The target is a DUF306 domain-containing protein from Patiriisocius, possibly a single domain of it.

Target sequence: MKKLLLVTALISAVLMTGCNETKKVIETAGTVRLTGNYTVTQITGTPLQSKDMSLSFTALDKMVSGNSGCNTFSGNYSIDVLAISVGQLMATEAYCDEPVMNVERAFMKALKETGSFNIEDNVLSLYSKVDRSVLLKASRK

Starting nanobody, numbered sequentially along the chain rather than by an antibody scheme: QVQLQESGGGLVQAGGSLRLSCAASGSTDGIQSMGWYRQAPGKQREFVAISESGTTNYAGSVKGRFTISRDNAKNTVYLQMNSLEPEDTAVYYCNVFLGPRFYWGQGTQVTVSA

Predicted structure:
């Protein structure tokens, strides 16, 4: 009885350790793929002009940053397997015309609602953590 | 740490021109953007112009009158302000983004008289 319980516990611990190492490999690969500078090309539900709105991710400090056409913003992101979460964003907090401010609000909202990402053919897609819909697309520079 | 020094402010009559400069010093490697903001008395700070990775953007109220330029070798950003109006009266602030931090200058006063 005690020996069987110990073997069962040991097998469970070994299985959990193996899953953790695989998760770290996937997260590291995802972080490397994500790293870079992007031009935002689409925010769902919000018309965009040809302006350069930027989005950047760094691997070492897990920083997300960008410019919304008005404000520069910065914060941290985290990756858990293929899930991504964007933390608190700090920004320059300046005023612009309302159409520009509306785009900025939509951009910030998309980042805060992001739960996963994919990159295909140098196009980053950010997906909602609620319903998995596309929130934002950006092209790698 | 980045230190910012603005210069070029002053008093000018409507229709006149000024050129602002902002020099960044200290640990300036990897500056991602340099820009200009302004704050008039009793108002919120507003965006004026930014230079980022070879692109520029302007607030609608200054487009066509103001030109931002950047000398990366000197870590200096300029704002050429033409056709100045009394509504341009404000303290002008330089901002630098060197992630994850924003750095602000102390500001330079621009006063446009009618």
């Amino acid at each position: 009885m005690k020996k069987l319980l110990l073997v069962t516990a040991l097998i469970s611990a070994v299985l959990m350790t193996g899953c953790n190492e695989t998760k770290k490999v996937i997260e590291t690969a995802g972080t490397v793929r994500l790293t870079g500078n992007y031009t935002v090309t689409q925010i769902t539900g919000t018309p965009l002009q040809s302006k350069d709105m930027s989005l950047s991710f760094t691997a070492l400090d897990k920083m997300v940053s960008g410019n919304s056409g008005c404000n520069t913003f910065s914060g941290n992101y985290s990756i858990d397997v293929l899930a991504i979460s964007v933390g608190q964003l700090m920004a320059t907090e300046a005023y612009c015309d309302e159409p520009v401010m509306n785009v900025e609000r939509a951009f910030m909202k998309a980042l805060k609602e992001t739960g996963s990402f994919n990159i295909e053919d140098n196009v980053l897609s950010l997906y909602s953590k609620v319903d998995r819909s596309v929130l934002l697309k950006a092209s790698r520079k | 740490q980045v230190q910012l020094q603005e210069s070029g402010g002053g008093l000018v009559q409507a229709g006149g021109s000024l050129r602002l400069s902002c020099a960044a010093s200290g640990s300036t490697d990897g500056i991602q953007s340099m820009g200009w903001y302004r704050q008039a008395p009793g108002k919120q700070r507003e965006f004026v112009a930014i230079s980022e990775s070879g692109t520029t953007n302007y607030a609608g109220s200054v487009k066509g009158r103001f030109t931002i330029s950047r000398d990366n070798a000197k870590n200096t950003v300029y704002l050429q302000m033409n056709s100045l109006e009394p509504e341009d009266t404000a303290v002008y602030y330089c901002n630098v983004f060197l992630g994850p931090r924003f750095y602000w200058g102390q500001g330079t006063q621009v006063t446009v008289s009618a």

All structures and changes in binding described here came from computation, and none was measured.

Round 1 combined F97P and F102L in the binder's CDR3, and predicted affinity was far lower than for the starting design, which remained the template. Binder F97 had rested on the target's strand residues S65, T72 and S74, while binder F102 had covered target T72, F73, M90, A91 and T92. The variant could not be placed reliably on the target. Removing both rings probably took away much of the loop's contact surface, and proline may also have distorted its backbone, but the two effects could not be separated.

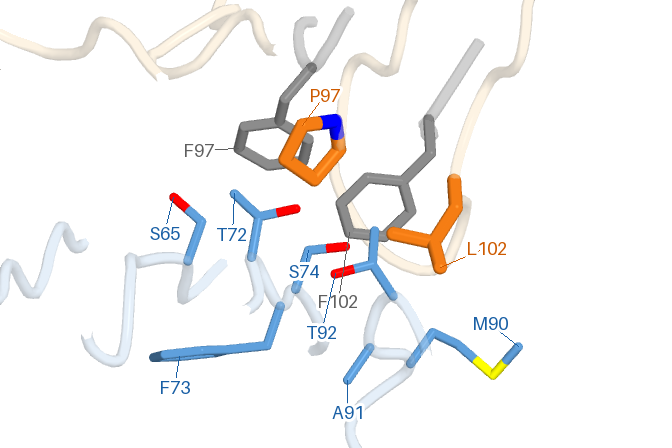
Binder swaps F97P and F102L are shown near target S65, T72, F73 and M90, with old side chains in gray, new ones in orange and target residues in blue. The close-ups each come from a single predicted structure, whose polar contacts are dashed; the description keeps to bonds found in a majority of the models.

In round 2, F102N alone was predicted to be severely damaging. The binder's phenylalanine had bridged a target strand at T72 and F73 and the loop from M90 to T92, and with asparagine no dependable binding mode emerged. A small, polar amide is a poor substitute for a ring against methionine, alanine and threonine methyl groups, which suggests that this patch needs a broad nonpolar partner.

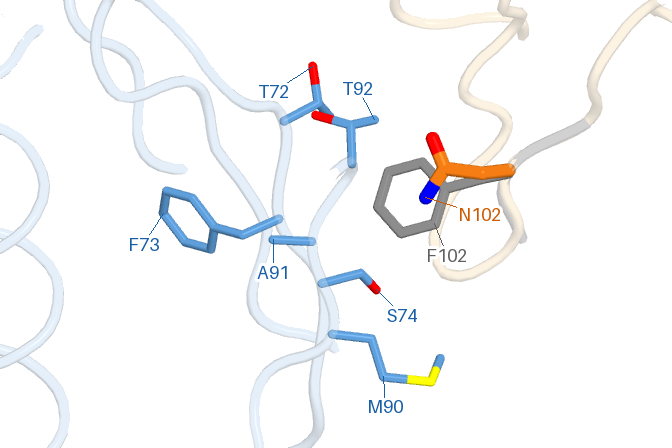
Binder swap F102N is laid onto the earlier design's pose near target T72, F73, M90, A91 and T92.

Round 3 tried G99T, also in CDR3, and the modelled interaction became much weaker. Binder G99 had only grazed target M63, yet the threonine variant had no well-defined position on the target. So slight a contact does not explain the loss. Glycine can adopt backbone angles that other residues resist, and the loop may have depended on that freedom.

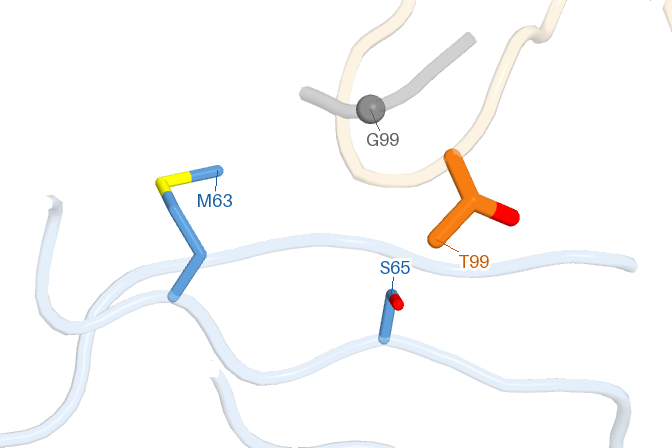
Binder swap G99T is shown beside target M63 and S65.

Pairing S53G in CDR2 with G99L in round 4 gave a far lower predicted affinity. Binder S53 had brushed target K141 and binder G99 had brushed target M63, and the variant yielded no trustworthy complex. Leucine might seem a natural neighbour for methionine, but it also removed the glycine. That resembled round 3, although a contribution from S53G could not be excluded.

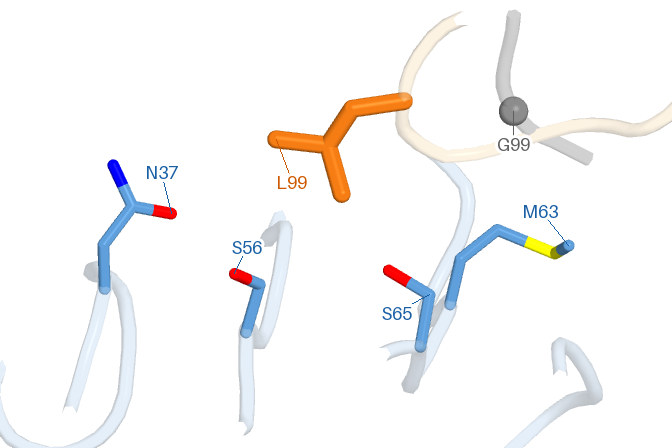
Binder swap G99L is shown near target N37, S56, M63 and S65.

Round 5 brought together N57F and F102L, a pair predicted to be highly damaging. Binder N57, in CDR2, had made a hydrogen bond to the backbone of target G69, which a phenylalanine side chain cannot form. Meanwhile leucine replaced the binder ring lying over target F73 and M90. The variant's placement was uncertain, and with both positions changed, the result said little about an aromatic residue at binder position 57 by itself.

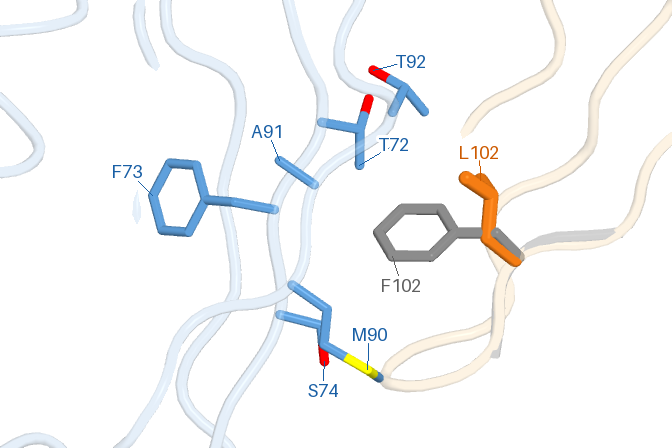
Binder swap F102L is laid onto the earlier design's pose near target T72, F73, M90 and T92.

With G99R in round 6, the modelled interaction was weaker. Where the glycine had grazed target M63, the arginine made only glancing contact with target N37, S56 and S65, and the binder shifted. Binder F47 gained contact with target E93 and A94 but left target C70, and binder I50 settled against target T92. Binder Y37 lost target A94, and binder R45 lost its backbone hydrogen bond to target Y95. The arginine apparently offered too little to make up for the loss of glycine and the rearrangement.

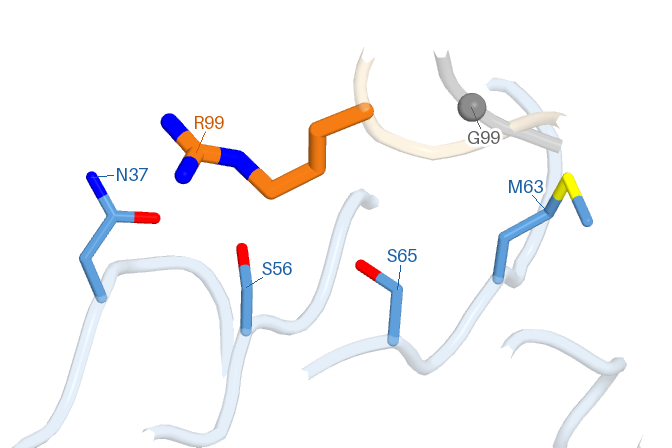
Binder swap G99R is shown among target N37, S56, M63 and S65.

Round 7 tested F97I, and predicted affinity fell sharply. The binder's ring had lain across target S65, T72 and S74, whereas the isoleucine variant found no convincing fit. Since isoleucine is also hydrophobic, shape was probably the issue. A flat ring can spread over the short side chains of a sheet in a way that a compact, branched group cannot.

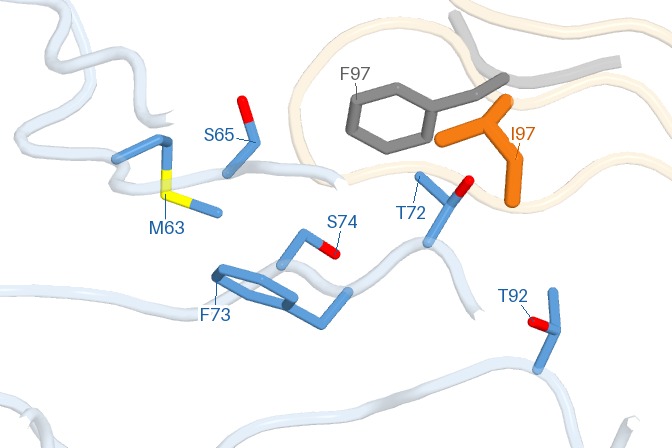
Binder swap F97I is shown near target S65, T72, F73 and S74.

The CDR1 swap D29S, in round 8, was predicted to be tolerated, with essentially no change in binding. Neither aspartate nor serine kept a steady contact with the target, so the lost negative charge seemed to matter little there. The swap was not carried forward.

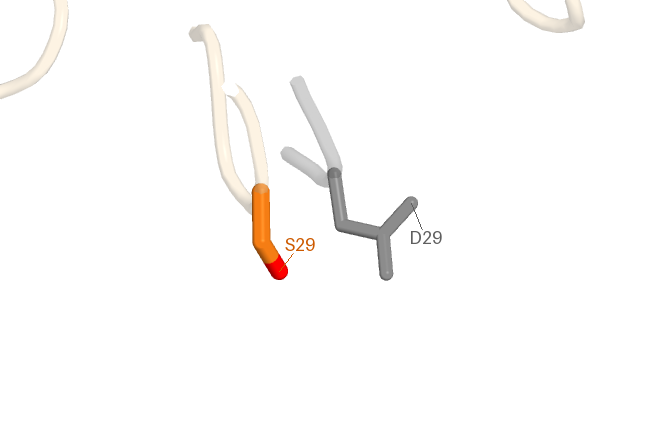
Binder swap D29S is shown with no target residue close enough to be drawn.

In round 9, S33T and F102S together made the modelled interaction far weaker. Binder S33, in CDR1, had lightly met target T72, while binder F102 had covered that residue and the neighbouring patch. No reliable complex was obtained. Shrinking the ring to a small polar group was the likelier cause, given round 2, but the extra methyl group at binder position 33 was never tested alone.

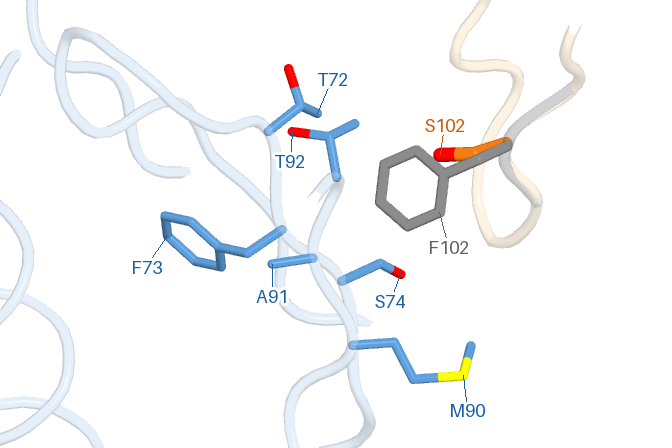
Binder swap F102S is laid onto the earlier design's pose near target T72, F73, M90 and T92.

Round 10 joined P100A to F102L, and predicted affinity was again much lower. Binder P100 had skimmed target M63 and S74, close to where binder F102 met target F73, and the variant lacked a settled position. Alanine may have loosened a turn that proline had constrained. F102L had now appeared in several unfavourable pairs, which cast suspicion on leucine without isolating its effect.

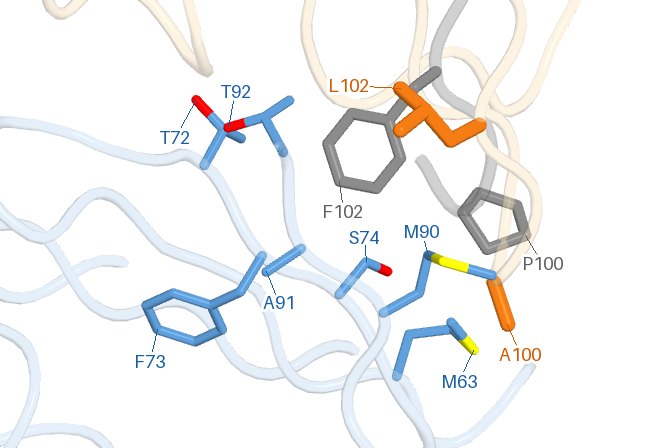
Binder swaps P100A and F102L are shown near target M63, F73, S74 and M90.

G99M and F102K, in round 11, were predicted to be very damaging as a pair. The binder lost both the glycine beside target M63 and the ring against target F73 and M90, and its placement became unreliable. Lysine would have brought a charge to a patch with no acidic residue to balance it, and methionine could have strained the turn. Either might have been enough.

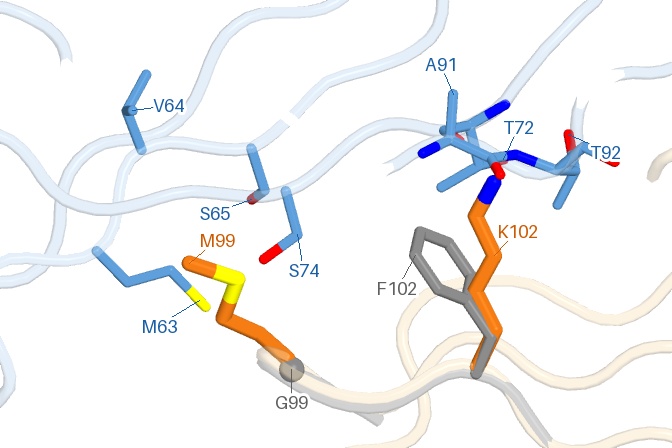
Binder swaps G99M and F102K are laid onto the earlier design's pose near target M63, S65, T72 and T92.

Round 12 made the small swap G99S, and the modelled interaction weakened greatly. The faint contact of binder G99 with target M63 gave way to a complex that could not be modelled with confidence. Because even serine fared badly, as had threonine and arginine on their own, the likely requirement was glycine itself, either for its backbone freedom or because there was little room for a side chain.

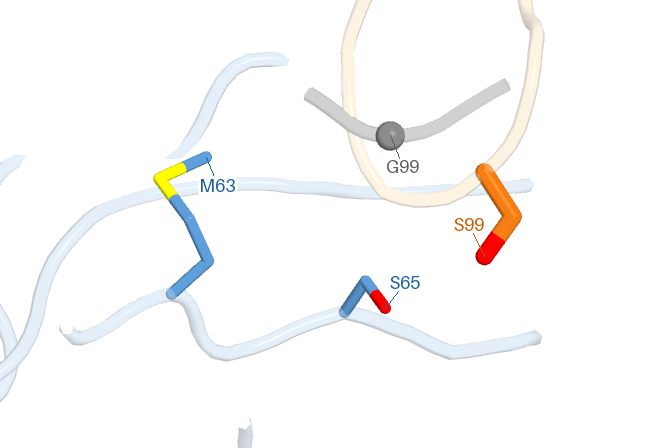
Binder swap G99S is shown beside target M63 and S65.

For N57T with P100N, in round 13, predicted affinity was far below that of the template. Binder N57 had hydrogen-bonded to the backbone of target G69, binder P100 had lain lightly against target M63 and S74, and the variant had no clear binding mode. The shorter threonine may have missed that bond, and asparagine may have relaxed the CDR3 turn, but neither swap could be singled out.

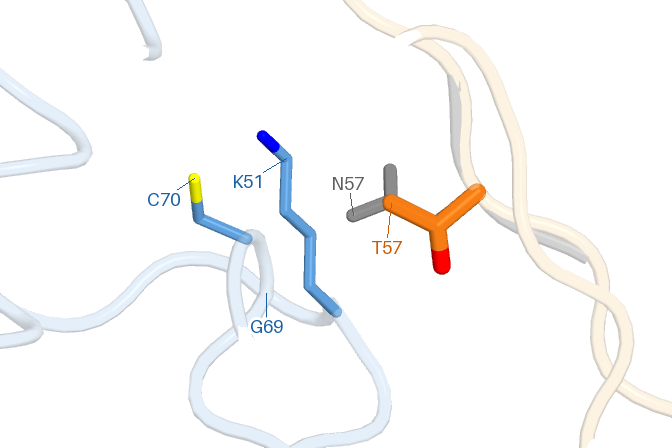
Binder swap N57T is laid onto the earlier design's pose near target K51, G69 and C70.

Round 14 introduced I50K and E52D in CDR2, and the pair was predicted to be advantageous. Binder I50 had only grazed target N67 and T72, but the lysine hydrogen-bonded to the backbone of target C70 and lay along target T92 and A94. Lysine suits such a site because its hydrocarbon stem can pack while its amino group reaches a backbone carbonyl. At binder position 52, the glutamate's hydrogen bond to target S54 was replaced by a slight contact between aspartate and target C70.

The binder also shifted. Its framework residues Y37 and F47 came against target E93, with Y37 hydrogen-bonding to that residue's backbone. In exchange, binder Y37 left target A94, binder F47 left target C70, and the backbone bond between binder R45 and target Y95 disappeared. The contacts pointed toward the lysine as the source of the gain, though the swaps were not tested separately. Both entered the new template.

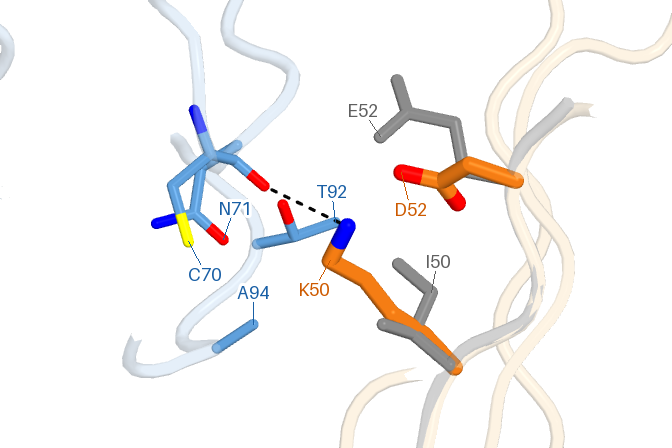
Binder swaps I50K and E52D are shown near target C70, N71, T92 and A94, with the old binder laid onto the new pose.

In round 15, N57Y made the modelled interaction stronger than that of the new template. In the shifted arrangement, binder N57 had rested against target A94. Tyrosine kept that contact and extended it to target C70 and C96, and binder K50 gained a hydrogen bond to target T92. The broad ring probably covered this nonpolar patch of cysteine and alanine better than the amide had. N57Y was carried forward alongside I50K and E52D.

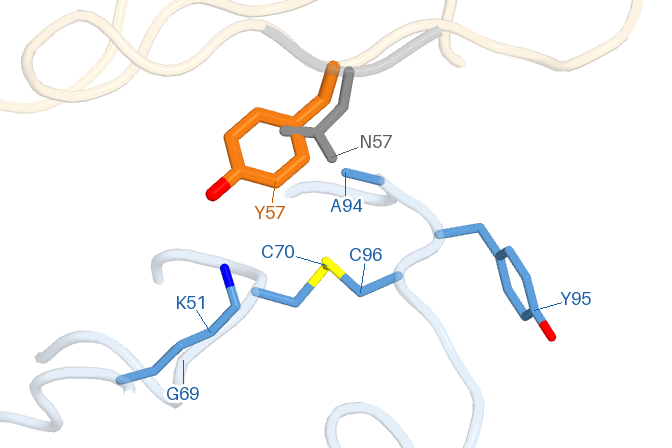
Binder swap N57Y is shown near target C70, A94, Y95 and C96.

Round 16 applied R101G to that template, and predicted affinity dropped steeply. Binder R101, in CDR3, had formed a salt bridge with target D61 and leaned against target M63. The glycine variant could not be positioned reliably. It had lost both the charge pairing and the long stem that met the methionine, and its loop may also have become too flexible. The template kept its arginine.

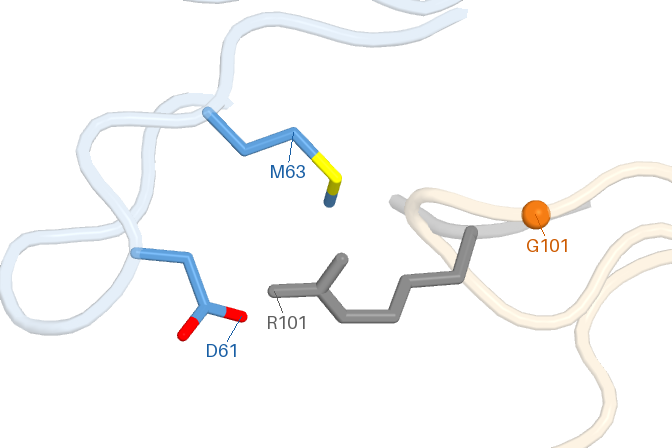
Binder swap R101G is shown beside target D61 and M63.

The best design overall was the one from round 15, carrying I50K, E52D and N57Y. Its predicted affinity was far higher than that of the starting nanobody, and its interface was modelled with confidence.

Final sequence: QVQLQESGGGLVQAGGSLRLSCAASGSTDGIQSMGWYRQAPGKQREFVAKSDSGTTYYAGSVKGRFTISRDNAKNTVYLQMNSLEPEDTAVYYCNVFLGPRFYWGQGTQVTVSA

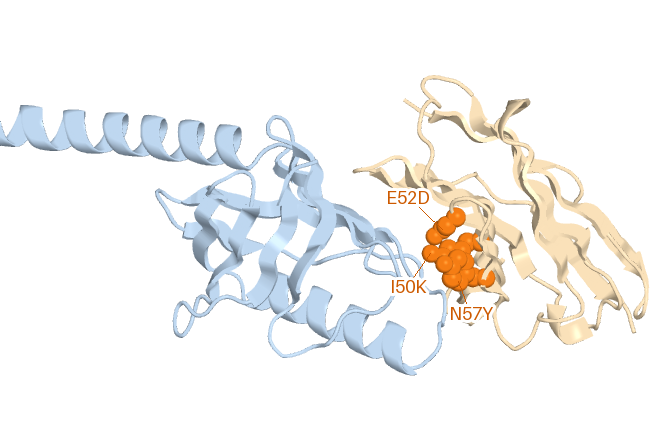
The whole final complex is shown with the target in pale blue, the binder in pale orange and the side chains that differ from the start as orange spheres.

Against this target, the predictions favored a CDR3 with phenylalanine at both 97 and 102. In the best design, binder F97 covered target T72 and F73, and binder F102 met target F73 and M90 through T92. Between them, the preferred binder residues were glycine at 99, arginine at 101 to pair with target D61, and probably proline at 100, which lay against target M63 and made a backbone hydrogen bond to target S74. The changes to avoid were those that removed either ring, put a side chain at 99 or stripped away the arginine.

The predicted gains came from CDR2, facing the target loops around C70 and T92 to C96. There the models favored a long hydrogen-bond donor, lysine, at binder position 50, tested only together with aspartate at 52, and an aromatic tyrosine at 57 over target C70, A94 and C96. Binder framework residues Y37 and F47 completed the interface with their rings against target E93, Y37 also bonding to its backbone and F47 reaching target A94.